# Shaping an antibody interface against an HMA domain

The target is a heavy-metal-associated (HMA) domain-containing protein from Micrococcales. Its site spans two helices, both bearing glutamates, and the glycine-rich loops beside them. The binder is an antibody Fv.

Target sequence: MTTSTFKITGLTCGHCVNAVKEEVGELAGVESAEVELVKGGESTLTIQADRALTKADIAPAIEEAGESYAIVG

Starting design: VH: EVKLVESGGGLVQPGGSLRLACATSGFTFDKTWMSWVRQPPGKALEWLGFISSGASGDTTEYSASVKGRFTISRDNSQSSLYLQMNTLRAEDSATYYCAREDKKRGFGLEYWGQGTLVTVSA VL: DIVMTQSPSSLAVSAGEKVTMNCKSSQSLRIEGHPNQYLAWYQQKPGQSPKLLIYWASTRYSGVPDRFTGSGSGTDFALTISSVQAEDLAVYYCKQSFDPPTFGGGTKLEIK

Predicted structure:
């Protein structure tokens, strides 16, 4: 399994975390997704998958999770 | 046309249990987050919890007032949402609503059922 | 939990008047780097279920008349009805979703 890490803004609570985990977890080859929440700041998304993921790979999932979220690193 | 219809309300004694149902139609239920909200007579709205549409199973979250006593579940094959209420107390007396939640657009509760009345009384 | 305090608890106005009702949160609802705040307004007419009016503090939900305007930021939010009509008789609730969701106590609007 390969770990990919991203910074996401716009997350505030368990609802936001659950939405991101749900959509990212549906991506092909993803085993798990975890979010270290920083309320209203830069949260860390950590993904275990069968390959390294890029921003382009996760962008559709983040968009589907919520219109106010953004990948910033 | 989106429709949500709650049922299962009634009179129950303190300490008792009740199961509410929310029948849905007019949307893709299995892709949709759902919430339960209650309103005691003449009082404000209170959010109770939600259930997600996760691929490997449904994730739930509950308000502190009902956590441990209430369980939200769904049956996607029947497009139905459920609220199992255990250890009922007088303060649980309220009209109970199911609502469709828009996770993409700020978690707004876009559609609500007409509600079902629960009365907890000795 | 974030406490949402609405004021006034009730008010009565004549049709055609402009009204503003307020919603105050016990902590800031601002999101770093985003204009959107997880604050919604609901309208509940007598004997009816609530209806979503405003989400993200200021965005009108589909079908909501232009006379309804949501505003505010941080801890202070307002719902303004620019020209009240008879059918606007309702209780109005704000709800935050920044933390586990909580509703305000409501503002009852009556038409004289």
């Amino acid at each position: 399994m390969t770990t990919s890490t991203f910074k996401i803004t716009g997350l505030t609570c368990g609802h936001c975390v659950n939405a991101v985990k749900e959509e990212v977890g549906e991506l092909a080859g993803v085993e798990s997704a975890e979010v270290e929440l920083v309320k209203g700041g830069e949260s860390t998304l950590t993904i275990q998958a069968d390959r390294a993921l890029t921003k382009a790979d996760i962008a559709p999932a983040i968009e589907e999770a919520g219109e106010s979220y953004a990948i910033v690193g | 046309e989106v429709k949500l219809v709650e049922s299962g309300g009634g009179l129950v004694q303190p300490g008792g249990s009740l199961r509410l149902a929310c029948a849905t139609s007019g949307f893709t239920f299995d892709k949709t987050w759902m919430s339960w909200v209650r309103q005691p007579p003449g009082k404000a709205l209170e959010w109770l919890g939600f259930i997600s549409s996760g691929a490997s199973g449904d994730t739930t979250e509950y308000s502190a007032s009902v956590k441990g006593r209430f369980t939200i579940s769904r049956d996607n094959s029947q497009s139905s949402l459920y609220l199992q209420m255990n250890t009922l107390r007088a303060e649980d007396s309220a009209t109970y609503y199911c609502a469709r939640e828009d996770k993409k657009r700020g978690f707004g509760l876009e559609y609500w059922g007409q509600g079902t009345l629960v009365t907890v009384s000795a | 939990d974030i406490v949402m305090t609405q004021s006034p608890s009730s008010l009565a106005v004549s049709a055609g008047e402009k009204v503003t009702m307020n919603c105050k949160s016990s902590q800031s609802l601002r999101i770093e780097g985003h204009p959107n705040q997880y604050l919604a307004w609901y309208q509940q007419k007598p004997g009816q279920s609530p209806k979503l009016l405003i989400y993200w503090a200021s965005t009108r939900y589909s079908g909501v008349p232009d006379r309804f305007t949501g505003s505010g930021s941080g801890t202070d939010f307002a719902l303004t009805i620019s020209s009240v009509q008879a059918e606007d008789l309702a209780v109005y609730y704000c709800k935050q979703s920044f933390d586990p969701p909580t509703f305000g106590g409501g503002t009852k609007l009556e038409i004289k």

All structures and outcomes here are computed predictions, and no binding has been measured. Binder residues carry H: or L: for the heavy or light chain and are numbered sequentially along each chain; target residues have no prefix.

At the start, heavy-chain aromatic rings surround His15, basic residues of CDR-H3 meet Glu22, Glu23, Glu64 and Glu67, and the light chain covers the loops around Thr12 and Gly40. Each step modifies the template, meaning the best design so far.

## The helical face and its surroundings

In step 1, binding under H:Lys103 to Leu and L:Pro100 to Thr is predicted to be greatly impaired. The template stands. Its lysine forms salt bridges with Glu22 and Glu23, which leucine cannot make, whereas its proline only grazes Cys13. Lost charge pairing is a plausible cause, but the variant cannot be placed reliably on the target, so its contacts are unknown.

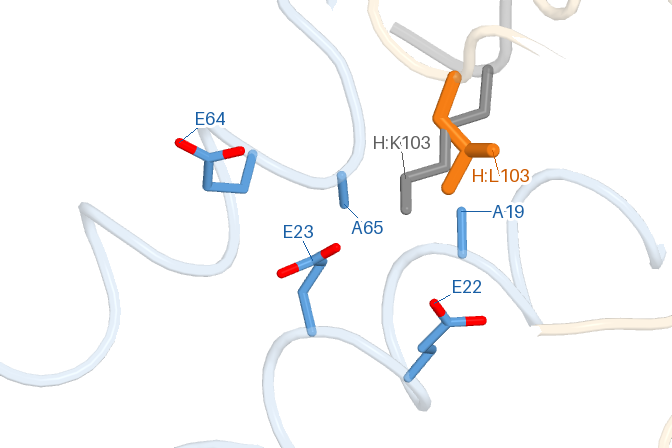
H:Lys103 to Leu near Glu22 and Glu23, with the old side chain gray, the new one orange and target residues blue. Here and below, any dashes link polar atoms that lie close in one sampled model; the discussion ignores those that don't recur across predictions.

Step 2 combines H:Phe107 to His with L:Glu32 to Tyr, and the variant is expected to associate less readily than the template. Neither change is kept. The phenylalanine rests against His15 and Cys16, while the glutamate hardly reaches Gly40. A smaller, more polar ring may fill the phenylalanine's place poorly, though there is no dependable model of the new complex.

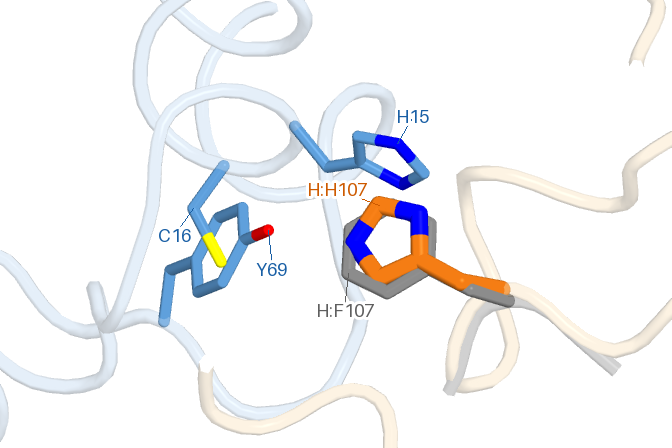
H:Phe107 to His beside His15, Cys16 and Tyr69.

Modelling step 3, H:Phe107 to Tyr with L:Asp99 to Phe, suggests much poorer binding, and both are dropped. Tyrosine adds a hydroxyl to the ring lying against His15 and Cys16, and replacing the aspartate removes the salt-bridge partner of Lys39. Either could be costly; the variant's position is too uncertain to tell.

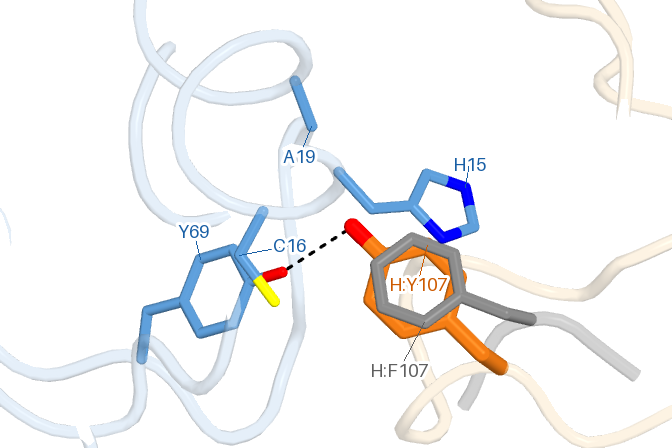
H:Phe107 to Tyr with His15, Cys16, Ala19 and Tyr69.

In step 4, H:Ser53 to His and H:Lys103 to Arg impair predicted binding, so the template stays. The serine hydrogen-bonds to Glu22, and the lysine pairs with Glu22 and Glu23. Since arginine keeps the charge, the trouble may be added bulk near Glu22, but no trustworthy bound structure is available to check this.

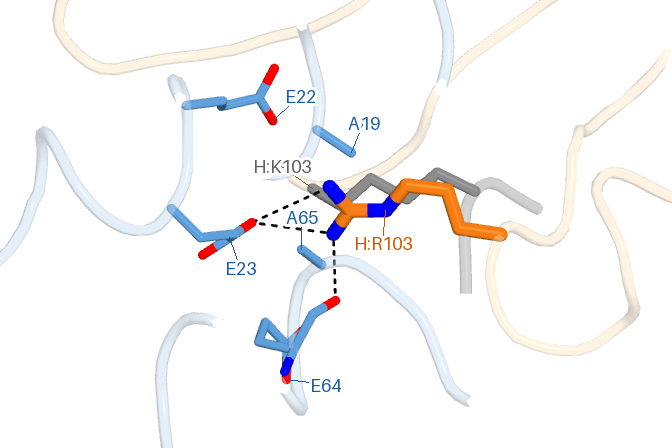
H:Lys103 to Arg near Ala19, Glu22 and Glu23.

The step 5 variant, with H:Phe50 to Arg, L:Tyr38 to Leu and L:Trp56 to Ile, is predicted to associate less readily and is set aside. In the template, H:Phe50 lies against His15 and Asn18, and L:Trp56 against Glu67. L:Tyr38 covers Thr12 and Cys16 and hydrogen-bonds to Ser68 and the Gly10 backbone. The new arrangement is unresolved, but removing three rings probably sacrifices broad packing along with the tyrosine's polar anchors.

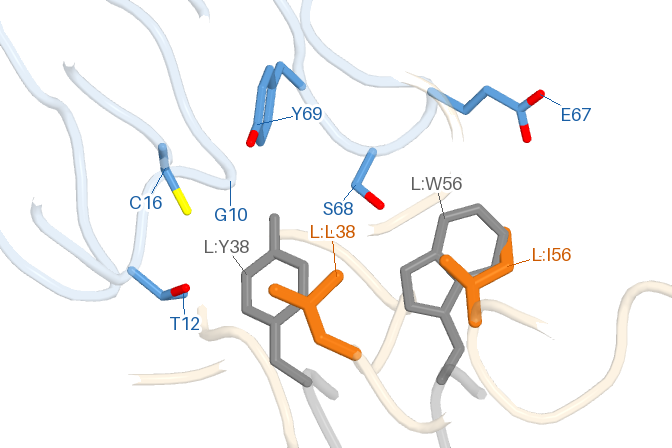
L:Tyr38 to Leu and L:Trp56 to Ile near Gly10, Thr12, Glu67 and Ser68.

## The heavy-chain loops

Modelling step 6, H:Ala55 to Lys with H:Gly106 to Arg, suggests better binding, and both enter the template. Where alanine only brushes Glu26, lysine lies along it and hydrogen-bonds to the Gly25 backbone. The glycine has no lasting contact, but arginine reaches Cys16 and hydrogen-bonds to Thr12. H:Phe107 and L:Tyr38 give up Cys16, and H:Phe50 leaves Asn18, yet the added reach seems to outweigh these losses.

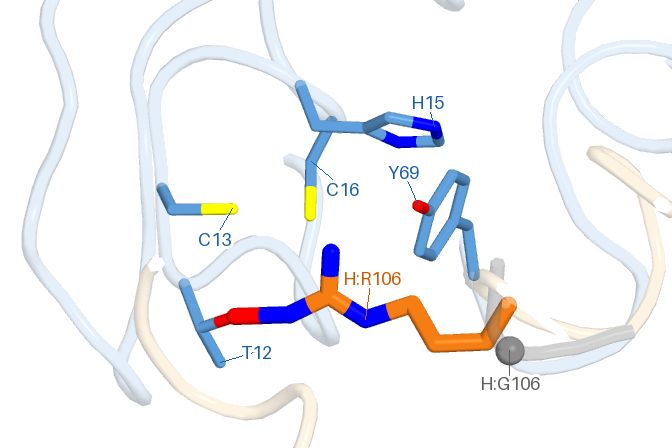
H:Gly106 to Arg among Thr12, Cys16 and Tyr69.

In step 7, predicted binding under H:Gly54 to Asp and H:Lys104 to Arg is roughly preserved, and the template is retained. Aspartate loses the glycine's backbone hydrogen bond to Glu22. Arginine keeps the packing on Glu64 and Glu67 and the backbone bond to Glu67, while its salt bridge moves from Glu64 to Glu67, apparently an exchange of similar partners.

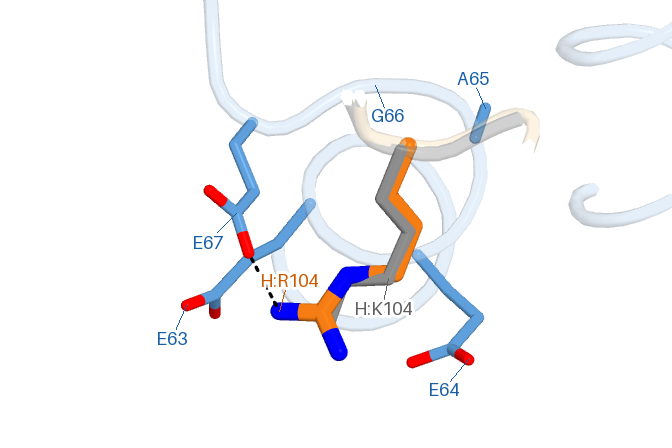
H:Lys104 to Arg beside Glu64 and Glu67.

Step 8 brings H:Trp33 to Asp and H:Arg106 to Phe, and this variant is expected to associate less readily. It is discarded. Tryptophan spans His15, Asn18, Ala19 and Glu22, hydrogen-bonding to the last; aspartate scarcely meets His15. Phenylalanine gives up the arginine's hold on Thr12 and Cys16 and merely skims Ser68. H:Ser53 and H:Glu101 also lose hydrogen bonds, and gains such as a salt bridge from H:Lys55 to Glu26 appear insufficient to compensate.

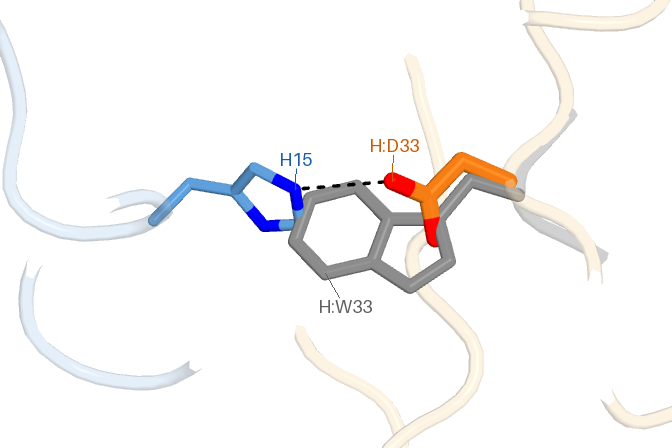
H:Trp33 to Asp near His15, with the old binder laid onto the new pose.

## CDR-L1 and the glycine-rich loops

Modelling step 9, L:Ile31 to Val with L:His34 to Phe, points to better binding, and both are carried forward. Valine retains Thr12 and Gly40 and adds Gly10. Phenylalanine keeps the packing on Ser68 but loses the histidine's hydrogen bond to that backbone and its contacts with Thr9 and Gly10. Nearby, L:Phe98 gains Gly40 and L:Glu32 gains Gly41, although the glutamate now approaches the like charge of Glu42. The light chain may be settling closer to this loop.

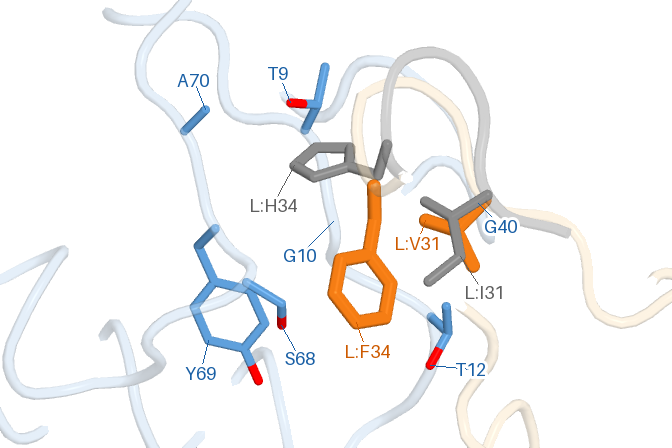
L:Ile31 to Val and L:His34 to Phe with Gly10, Thr12, Gly40 and Ser68.

In step 10, binding under H:Gly108 to Pro and L:Glu32 to Leu is predicted to improve, giving a new template. Leucine preserves the packing on Thr9 and Gly41 and the backbone hydrogen bond with Gly40, while removing the negative charge beside Glu42. L:Pro101 also gains contact with His15. Relief of repulsion is a likely contributor. Neither residue at H:108 touches the target steadily, but proline might help by stiffening CDR-H3.

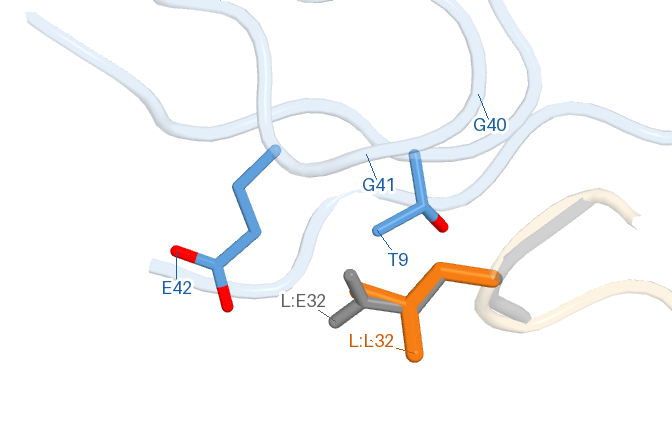
L:Glu32 to Leu beside Thr9, Gly40, Gly41 and Glu42.

## Around His15 and Thr12

The step 11 variant, H:Lys103 to Phe with H:Phe107 to Leu, is computed to associate less readily and is not kept. The new ring at H:103 contacts His15, Cys16 and Ala19 but forfeits the salt bridges to Glu22 and Glu23. Leucine makes no steady contact where the template's phenylalanine meets His15 and Cys16. H:Trp33 also loses Asn18 and Ala19. Relocating the ring seems a poor trade for the charge pairs.

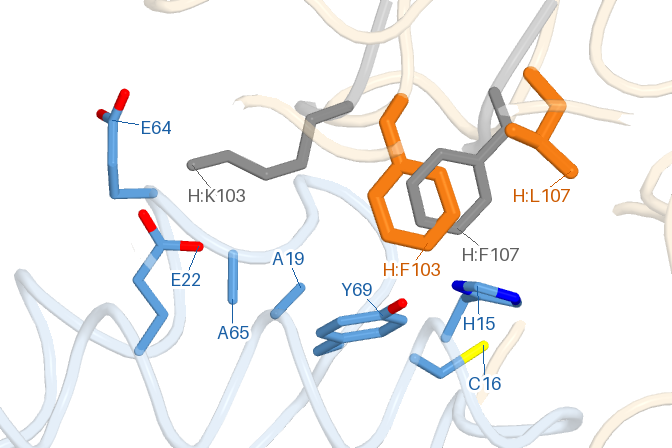
H:Lys103 to Phe and H:Phe107 to Leu around His15, Cys16, Ala19 and Glu22.

Modelling step 12, H:Phe50 to Ser with L:Phe98 to Ile, suggests poorer binding, so both rings stay. Serine all but loses the contact with His15. Isoleucine keeps the packing and backbone hydrogen bond at Thr12 but no longer reaches Lys39 or Gly40. L:Tyr38 also loses Thr12, and L:Pro101 loses His15. The smaller side chains probably leave too much surface uncovered.

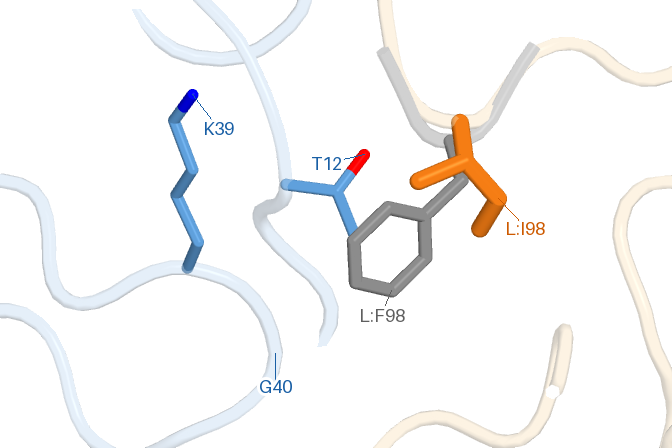
L:Phe98 to Ile with Thr12, Lys39 and Gly40.

In step 13, H:Ser52 to Arg and L:Leu32 to His leave predicted binding about the same, and neither is adopted. Serine only grazes Glu22, whereas arginine lies against His15 and Asn18 and hydrogen-bonds to His15. The new histidine holds the backbone bond with Gly40 but loses the leucine's packing on Thr9 and Gly41. A gain on one chain may offset a loss on the other.

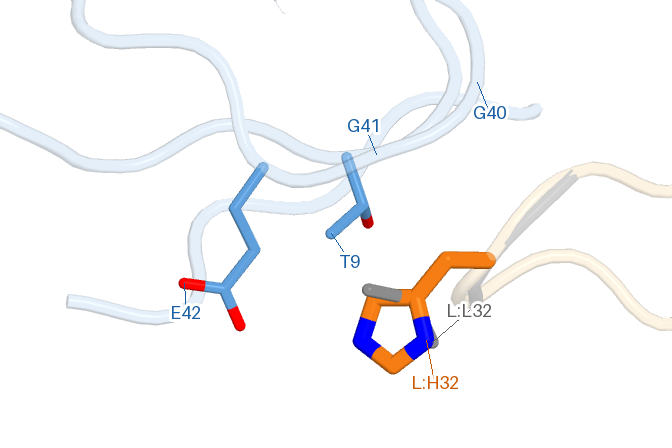
L:Leu32 to His near Thr9, Gly40 and Gly41.

Step 14 joins H:Arg106 to Val, L:Leu32 to Asn and L:Trp56 to Lys, and the variant is predicted to associate far less readily. The template stands. Its arginine by now hydrogen-bonds to Thr12 and Tyr69 and presses on Cys16 and Tyr69; valine loses all of this. Asparagine gives up the leucine's packing and its backbone bond with Gly40. Lysine replaces the tryptophan's packing on Glu67 with a salt bridge, which seemingly cannot make up the deficit.

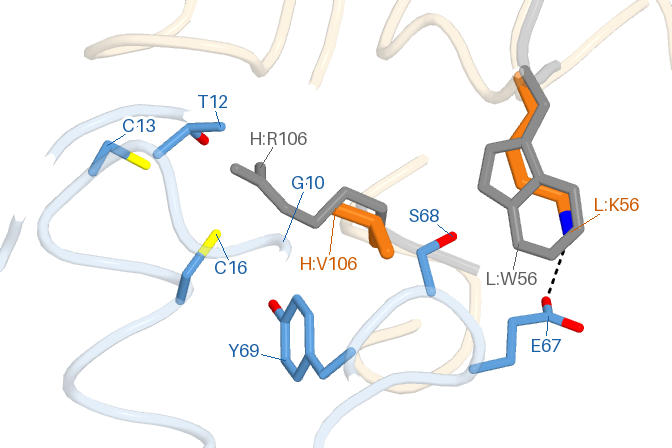
H:Arg106 to Val and L:Trp56 to Lys among Thr12, Cys16, Glu67 and Tyr69.

Modelling step 15, H:Arg105 to Asn with L:Val31 to Asn, suggests much poorer binding, and both are rejected. At H:105, old and new residues alike only brush Glu67. At L:31, asparagine keeps Gly10 but loses Thr12 and Gly40. A polar amide may suit that snug spot badly, and losing a positive charge near an acidic surface may matter, but the contacts do not fully explain so large a drop.

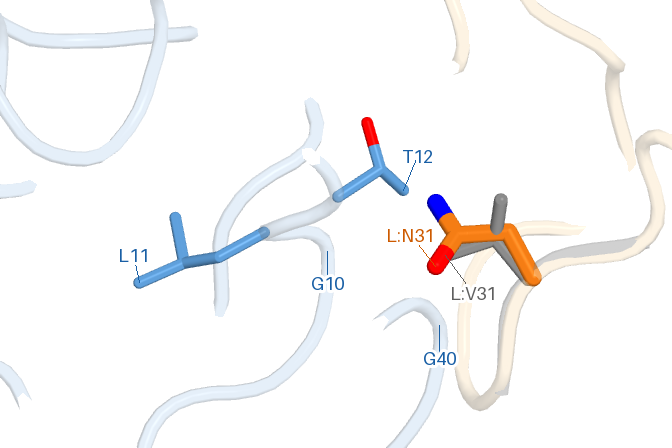
L:Val31 to Asn beside Gly10, Thr12 and Gly40.

In step 16, binding under H:Phe50 to His and L:Phe98 to Gln is predicted to be impaired, leaving the template as it is. Histidine maintains the packing on His15 and even adds a hydrogen bond to it. Glutamine, like isoleucine earlier, holds Thr12 but releases Lys39 and Gly40. The repeated loss argues for a ring at L:98, although H:50 changes in both steps too.

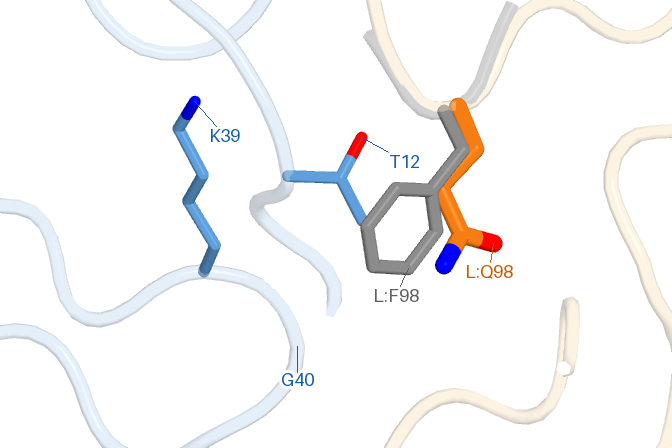
L:Phe98 to Gln with Thr12, Lys39 and Gly40.

The step 17 variant, with H:Ser56 to Asn, H:Arg106 to His and L:Ser97 to Leu, is expected to associate more readily, and all three are kept. Asparagine reaches Glu22, where serine has no steady contact. Histidine reproduces the arginine's hydrogen bonds to Thr12 and Tyr69 and its packing on Cys16 and Tyr69. Leucine replaces glancing contacts at Thr12 and Cys13 with a backbone hydrogen bond to Thr12 and packing on His15. These gains appear to outweigh the loss of the H:Lys103 salt bridge to Glu22 and of the L:Pro101 contact with His15.

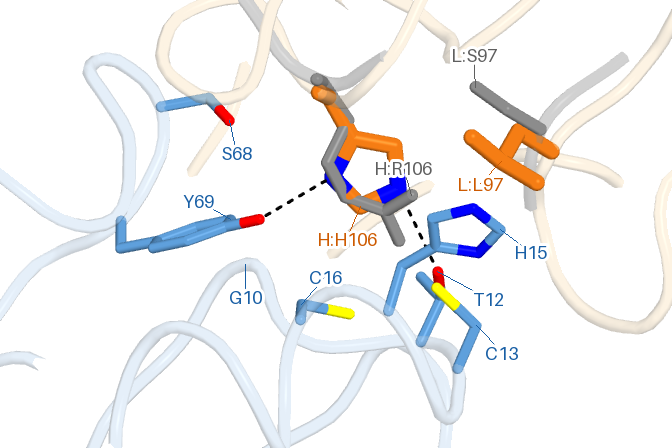
H:Arg106 to His and L:Ser97 to Leu around Thr12, His15, Cys16 and Tyr69.

## The interface as a whole

The design from step 17 is the best overall, with predicted binding far better than at the start. It carries H:Lys55, H:Asn56, H:His106, H:Pro108, L:Val31, L:Leu32, L:Phe34 and L:Leu97.

Final design: VH: EVKLVESGGGLVQPGGSLRLACATSGFTFDKTWMSWVRQPPGKALEWLGFISSGKNGDTTEYSASVKGRFTISRDNSQSSLYLQMNTLRAEDSATYYCAREDKKRHFPLEYWGQGTLVTVSA VL: DIVMTQSPSSLAVSAGEKVTMNCKSSQSLRVLGFPNQYLAWYQQKPGQSPKLLIYWASTRYSGVPDRFTGSGSGTDFALTISSVQAEDLAVYYCKQLFDPPTFGGGTKLEIK

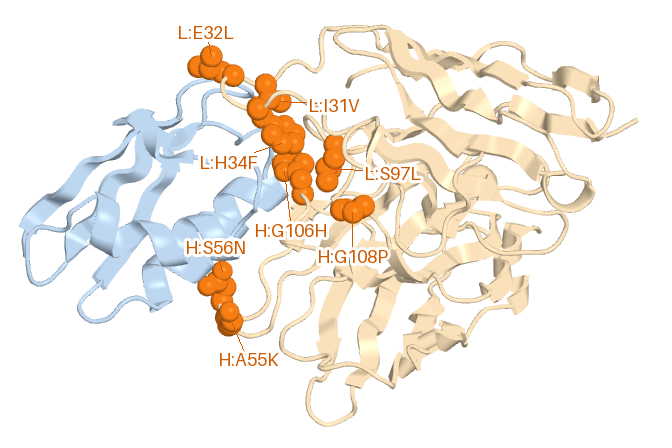
The whole final complex, with the target pale blue, the binder pale orange and side chains that differ from the start as orange spheres.

Because every step combines changes, preferences at single positions remain inferences. Around His15, the predictions favor an enclosure of large, mostly nonpolar side chains: H:Trp33, H:Phe50, H:Phe107 and L:Leu97, with H:Glu101 supplying a hydrogen bond. At H:106 they favor a residue that can both lie against Cys16 and hydrogen-bond to Thr12 and Tyr69, as histidine and arginine do.

Along the acidic helices, the favored designs offer positive charge, with H:Lys55 and H:Lys103 facing Glu23, lysine or arginine at H:104 near Glu64 and Glu67, and H:Arg105 beside Glu67. Against the glycine-rich loops, they place nonpolar L:Val31, L:Leu32 and L:Phe98, supported by the hydrogen bonds of L:Tyr38 and the salt bridge from L:Asp99 to Lys39.

The predictions argue against replacing H:Lys103, even with arginine, against an acid next to Glu42, and against asparagine at L:31 or L:32. They also disfavor trading the interface's aromatic rings for smaller or more polar groups, even when the trade brings a new hydrogen bond or salt bridge.